Interviewer: Which surface of the target does this nanobody cover?

Designer: It covers a patch of loops and neighbouring strands on a PilZ domain-containing protein from Idiomarinaceae. The patch is largely hydrophobic, with some charged residues, and includes a stretch near the N terminus as well as the end of the chain. All structures and binding outcomes here are computed, not measured.

Interviewer: The target sequence is: MLESNDNRNFMRMSINADAKVTFHKSGETQSFNAVCLDLSAEGLSLKVPVELEKGQQLTAEVVSAGGVPSLKATAEVVHSQRLEDNSGDYILGCRIISMD

The starting nanobody, our first baseline, is: EVQLVESGGGLVEAGGSLRLSCVASGLTDDIIAMAWFRQVPGQEREFVSHIMWRSGSTYYADSVKGRFTISRDNAKNAMYLQMNELKPDDTAVYYCAAISPHPGEYTAGNLYGFWGQGTQVTVSS

Predicted complex (target, then binder):
Amino acid sequence: MLESNDNRNFMRMSINADAKVTFHKSGETQSFNAVCLDLSAEGLSLKVPVELEKGQQLTAEVVSAGGVPSLKATAEVVHSQRLEDNSGDYILGCRIISMD
Amino acid sequence: EVQLVESGGGLVEAGGSLRLSCVASGLTDDIIAMAWFRQVPGQEREFVSHIMWRSGSTYYADSVKGRFTISRDNAKNAMYLQMNELKPDDTAVYYCAAISPHPGEYTAGNLYGFWGQGTQVTVSS
């Protein structure tokens, strides 16, 4: 969970936006719907229905409304944590490689 | 305090050109994207163009593609919109907007959390 009790001045943007995640593993391209929980210039957090391993690269397309283009990030998973709410979901912490 | 300040609006004849500027202050390191939107009173705000701050990648609404050029100067935290071949339909208040990581919560489809006050562009026929 990206909760914090401190007053650190880390720059992040809590957005809770729909996202589509695409990744390649074992010769196959797979995709699923996710939620982008927060975003910064260097990282993003994703709530996803599938555990992805540290080091896995992915593309996250953060969805925008009507006529506004989506943000597309290429990222690498650096942390994965199972969510405690019995959803079976995971929170992925990701380092952004590029954003278009 | 974060501020986006637009300038360069005005009155121009159809076929003419204007250059808009937007200077961002208070966004020290972490602008993700900046964009231009426009709005005619009584209508929904319309996306015009954006530029990804780090990569410089640009995107344009179909209605302005080929006539408008967005650019940035990272050293000045400034964004520009060169508007050529202006048409009466381009008349609107133009707003600078930014996606930047700051504490807060955004709804799906509304990533732009910072907005300027707008500058009027009027294109006469």
């Amino acid at each position: 969970m990206l909760e914090s009790n401190d007053n650190r001045n880390f720059m992040r943007m809590s957005i809770n936006a729909d996202a589509k995640v695409t990744f390649h593993k074992s010769g196959e391209t797979q995709s699923f719907n996710a939620v982008c929980l927060d975003l910064s210039a260097e990282g993003l957090s994703l709530k996803v229905p599938v555990e992805l391993e540290k080091g896995q690269q992915l593309t996250a397309e953060v969805v925008s409304a009507g006529g506004v283009p989506s943000l597309k990030a290429t990222a690498e998973v650096v942390h994965s944590q199972r969510l405690e709410d019995n959803s079976g979901d995971y929170i992925l912490g990701c380092r952004i490689i590029s954003m278009d | 305090e974060v501020q986006l300040v637009e300038s360069g609006g005005g009155l121009v004849e159809a076929g003419g050109s204007l250059r808009l500027s937007c200077v961002a202050s208070g966004l020290t390191d972490d602008i993700i994207a900046m964009a231009w939107f426009r709005q005619v009173p009584g209508q929904e705000r319309e996306f015009v163009s954006h530029i990804m701050w780090r990569s410089g990648s640009t995107y344009y609404a179909d209605s302005v593609k080929g006539r408008f050029t967005i650019s940035r100067d990272n050293a000045k935290n400034a964004m520009y919109l060169q508007m050529n071949e202006l048409k009466p339909d381009d008349t609107a208040v133009y707003y600078c907007a930014a996606i930047s990581p700051h504490p807060g919560e955004y709804t799906a489809g509304n990533l732009y959390g910072f907005w300027g006050q707008g500058t009027q562009v009027t294109v006469s026929s």

Numbering runs sequentially along each chain, without an antibody scheme. What does H to N at position 50 do?

Designer: The binder's H50, in CDR2, rests against target P69. With asparagine, the design is predicted to bind far worse. No reliable pose emerges, so I can only infer that the smaller, polar side chain cannot replace a ring lying against proline.

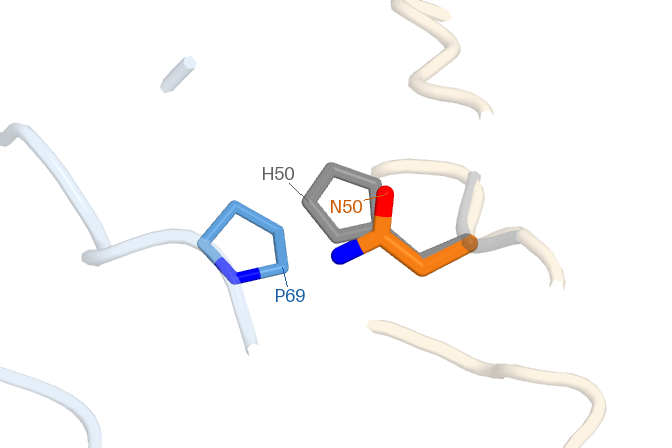
H to N at position 50, overlaid on the earlier pose near target P69, with the old side chain gray, the new one orange and target residues blue. Only one of the repeated predictions is pictured each time, with dashes for its possible hydrogen bonds; the discussion ignores those that don't recur across predictions.

Interviewer: What about I to L at position 32?

Designer: I32, in CDR1, contacts target L39, S40, A41 and M99. Expected affinity stays about the same, so isoleucine remains. Leucine keeps all of these but S40, and binder S55 gains a hydrogen bond to target D100. Either aliphatic shape seems to suit this spot.

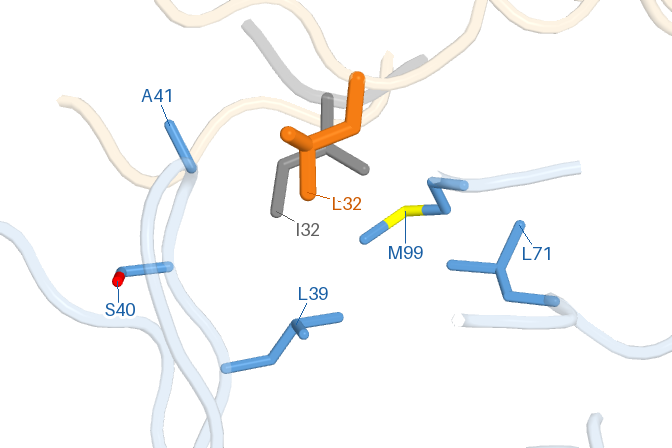
I to L at position 32, among target L39, S40, A41, L71 and M99.

Interviewer: And S to E at position 100 of the binder?

Designer: This CDR3 serine only grazes target M13. The mutation is expected to enhance affinity greatly, and it enters the baseline. Glutamate itself has no stable target contact, but binder D30 now hydrogen-bonds to the backbone of target M11, binder P103 meets that methionine, and binder S57 settles against target D100. The effect may be indirect, through the shape of CDR3.

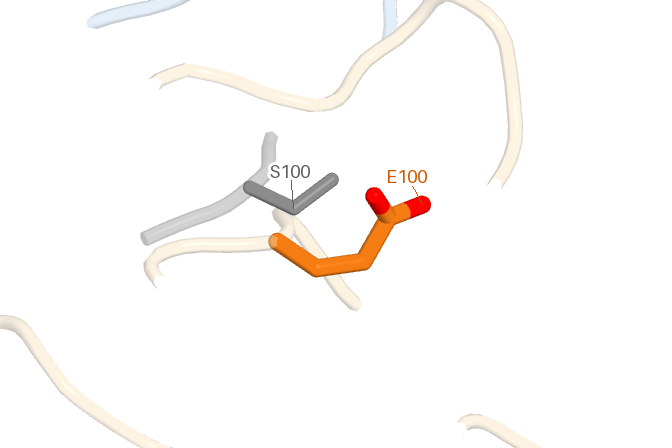
S to E at position 100, with no target residue near enough to draw.

Interviewer: How does S to D at position 57 fare?

Designer: S57, in CDR2, lies against target D100 and hydrogen-bonds to it. This design is predicted to bind much worse. Aspartate merely brushes target I97, S98 and M99, while binder M52 loses target L71 and D100, and binder I32 loses target M99. Repulsion between the aspartates is the likely cause.

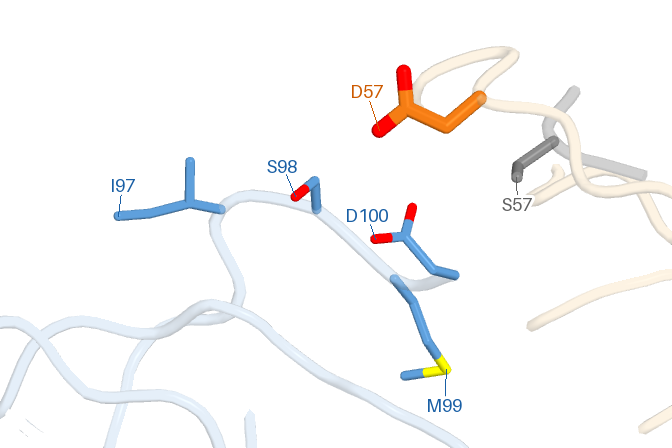
S to D at position 57, beside target I97, S98, M99 and D100.

Interviewer: What happens with R to D at position 54?

Designer: R54, also in CDR2, leans on target E42 and forms a salt bridge with it. Aspartate is expected to reduce affinity sharply. It makes no lasting target contact, probably because it is short and shares the glutamate's charge.

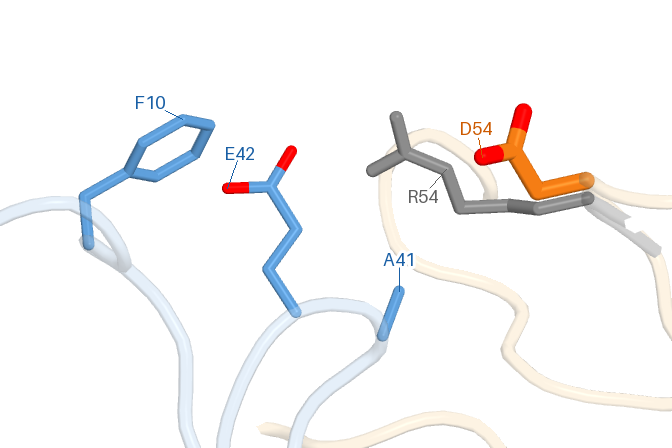
R to D at position 54, near target F10, A41 and E42.

Interviewer: And P to F at position 101?

Designer: P101, in CDR3, sits against target M11 and M13. The design is predicted to bind far worse. There is no dependable pose to explain why, though phenylalanine may be too bulky, or the loop may need proline's rigidity.

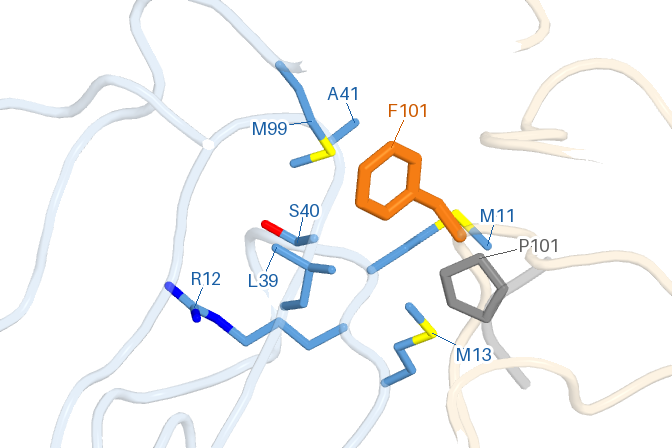
P to F at position 101, with target residues including M11, M13, L39 and S40.

Interviewer: What does G to Y at position 104 do?

Designer: G104, further along CDR3, makes only glancing contact with target S14. Tyrosine is expected to reduce affinity greatly. Its ring finds no steady partner, and binder P103 comes away from target M11. Perhaps glycine allows a backbone turn that tyrosine disfavors.

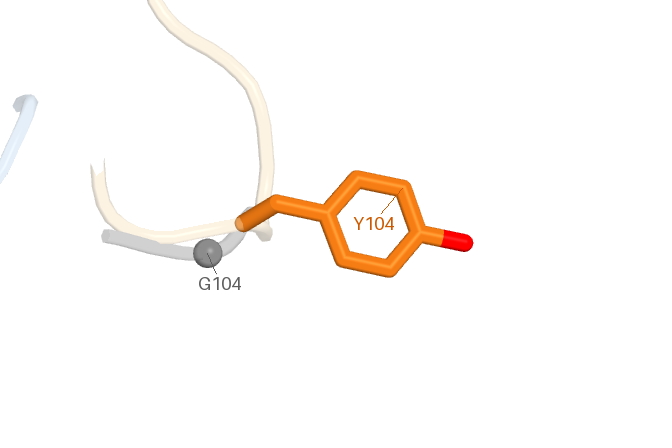
G to Y at position 104, with no target residue close enough to show.

Interviewer: How about S to A at position 55?

Designer: S55, in CDR2, hydrogen-bonds to the backbone of target M99. With alanine, the nanobody is predicted to bind much worse. That bond disappears, and binder S57 also loses its hydrogen bond and packing with target D100. The hydroxyl probably helps hold this whole turn against the end of the target chain.

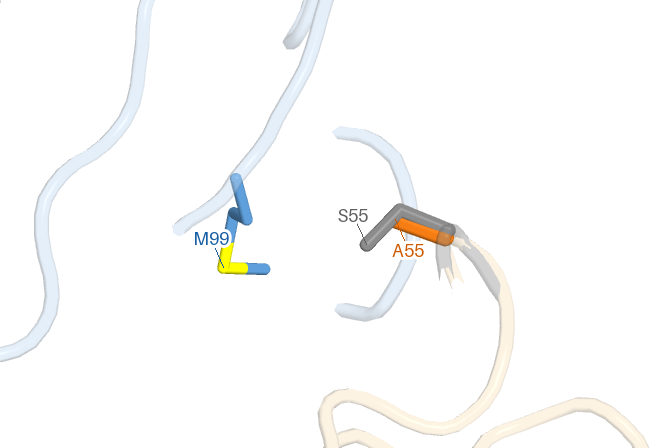
S to A at position 55, next to target M99.

Interviewer: What comes of Y to I at position 106?

Designer: Y106, in CDR3, covers target M13 and I15, and its backbone hydrogen-bonds to that of target S14. This design is predicted to bind worse. Isoleucine preserves those contacts, but binder S57 loses its bond to target D100, and binder P103 and L111 lose target M11 and M13, respectively. The changed shape may shift the surrounding interface.

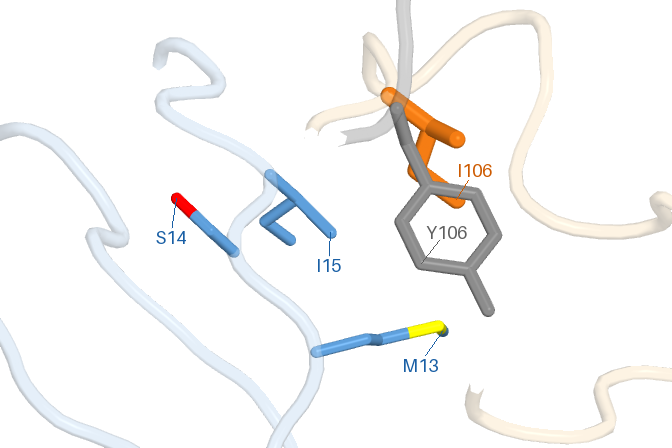
Y to I at position 106, alongside target M13, S14 and I15.

Interviewer: And H to R at position 102?

Designer: H102, in CDR3, just skims target M11. Arginine is expected to enhance affinity, so it joins E100 in the baseline. It too only skims M11, and the new contact is elsewhere, between binder A108 and target S64. The local contacts do not explain the gain.

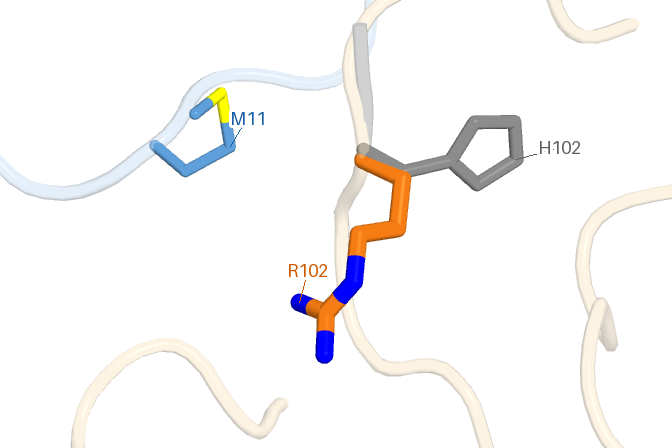
H to R at position 102, near target M11.

Interviewer: On that baseline, what about Y to F at position 106?

Designer: Y106 still touches target M13 and I15 and shares a backbone bond with target S14. Phenylalanine is expected to reduce affinity severely. Only the I15 contact survives, while binder A108 loses target S64 and binder L111 loses target M13. Since neither isoleucine nor phenylalanine substitutes, tyrosine's hydroxyl may help position the loop, although it has no evident target partner.

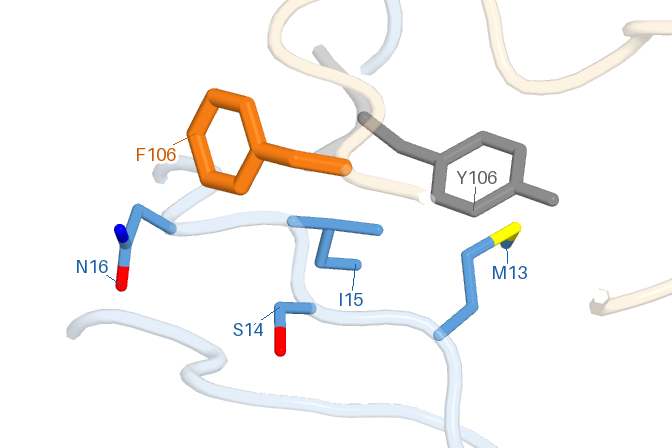
Y to F at position 106, alongside target M13, S14, I15 and N16.

Interviewer: What does L to W at position 111 do?

Designer: L111, in CDR3, contacts target M13 and L71. The design is predicted to bind better and becomes the baseline. Tryptophan keeps both partners and also reaches target V62 and S64. Binder G109 gains a backbone hydrogen bond to that serine, binder Y112 meets target V68, and binder R54 meets target F10. Binder I32 and M52 give up target L39 and L71, respectively, but the large ring probably compensates by filling this mostly hydrophobic site more completely.

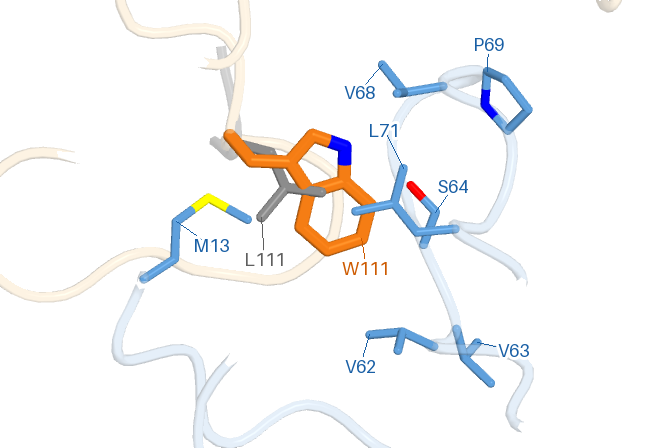
L to W at position 111, among target residues including M13, V62, S64 and L71.

Interviewer: How does Y to L at position 59 fare?

Designer: Y59, in CDR2, lies against target P69. Predicted binding is essentially unchanged, and the baseline keeps tyrosine. Leucine touches the same proline, and binder W111 picks up target V68. A nonpolar surface seems sufficient here.

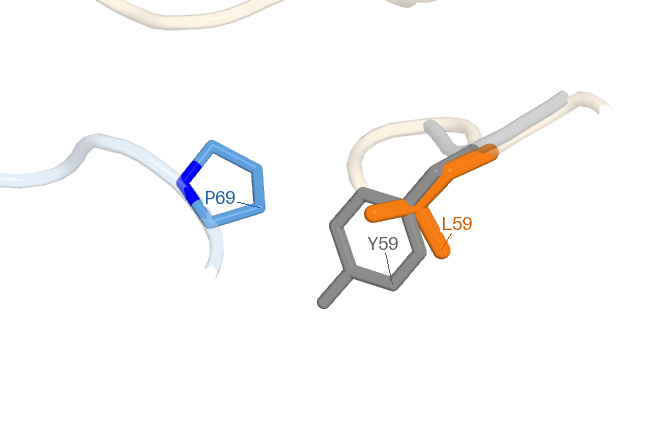
Y to L at position 59, beside target P69.

Interviewer: And I to W at position 31?

Designer: I31, in CDR1, scarcely reaches target A41. The mutation is expected to reduce affinity. Tryptophan finds no stable contact, binder D29 loses target F10, and binder D30 leaves target M11 and sits near the like-charged target E42. Binder I32 regains target L39, and binder G104 forms a backbone bond with target S14, but the disturbance to CDR1 apparently outweighs these gains.

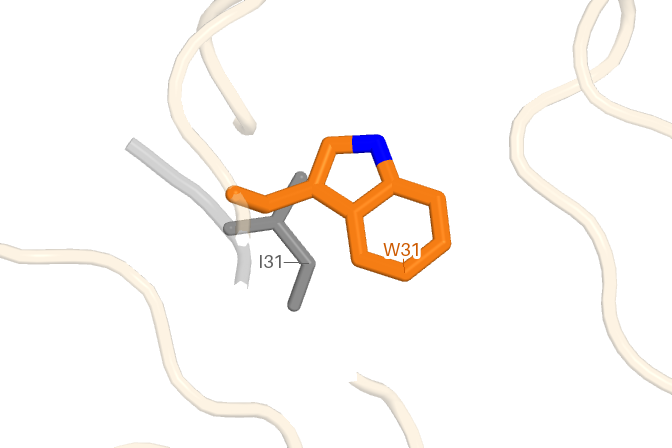
I to W at position 31, with no target residue within drawing range.

Interviewer: What about R to S at position 102?

Designer: R102 lightly touches target M11 and R12. Serine is predicted to bind about as well, so arginine stays. The same faint contacts persist, and binder I32 recovers target L39. This suggests that the earlier gain owes more to removing histidine than to adding a positive charge.

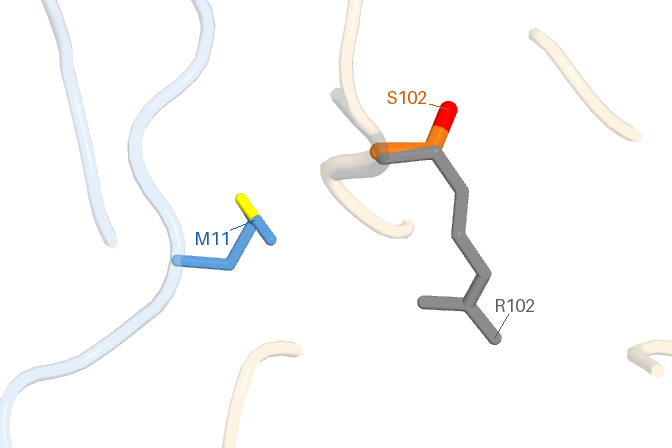
R to S at position 102, near target M11.

Interviewer: What does P to F at position 101 do with R102 and W111 in place?

Designer: P101 still rests on target M11 and M13. Again the design is predicted to bind far worse. This time there is a pose, with phenylalanine against target M13, L39 and S40. New hydrogen bonds link binder S55 to target D100 and binder G104 to target S14, but binder D29 and D30 lose target F10 and M11, respectively. The ring may displace the target's N-terminal stretch from CDR1.

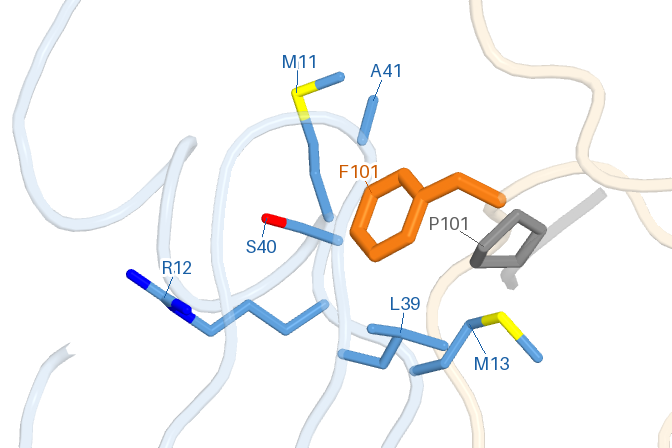
P to F at position 101, among target M11, R12, M13, L39, S40 and A41.

Interviewer: Which design comes out best overall?

Designer: It combines S to E at position 100, H to R at position 102 and L to W at position 111. It is predicted to bind far better than the start, with a confidently modelled interface. Its sequence is: EVQLVESGGGLVEAGGSLRLSCVASGLTDDIIAMAWFRQVPGQEREFVSHIMWRSGSTYYADSVKGRFTISRDNAKNAMYLQMNELKPDDTAVYYCAAIEPRPGEYTAGNWYGFWGQGTQVTVSS

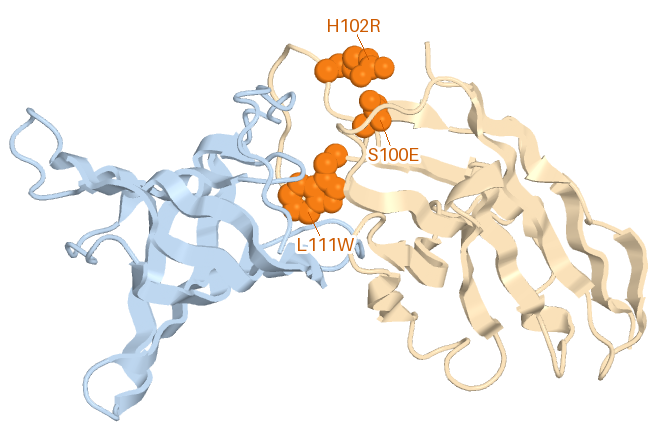
The final complex, with the target pale blue, the binder pale orange and the mutated side chains as orange spheres.

Interviewer: So what does this target want from a binder?

Designer: The predictions favor hydrophobic cover for target M11, M13, I15, V62 and L71, supplied in CDR3 by proline at 101, tyrosine at 106 and tryptophan at 111. They also favor glutamate at 100 and glycine at 104, possibly for loop shape, and accept arginine or serine at 102.

In CDR2, they favor histidine at 50 against target P69, arginine at 54 opposite target E42, and serines at 55 and 57 to hydrogen-bond with target M99 and D100. Binder positions 32 and 59 provide nonpolar contact and both tolerate leucine, while binder D29 and D30 hold target R8, F10 and M11.

The predictions argue against acidic residues facing target E42 or D100, against removing the hydroxyls at binder positions 55 and 106, and against large aromatic rings at binder positions 31, 101 and 104.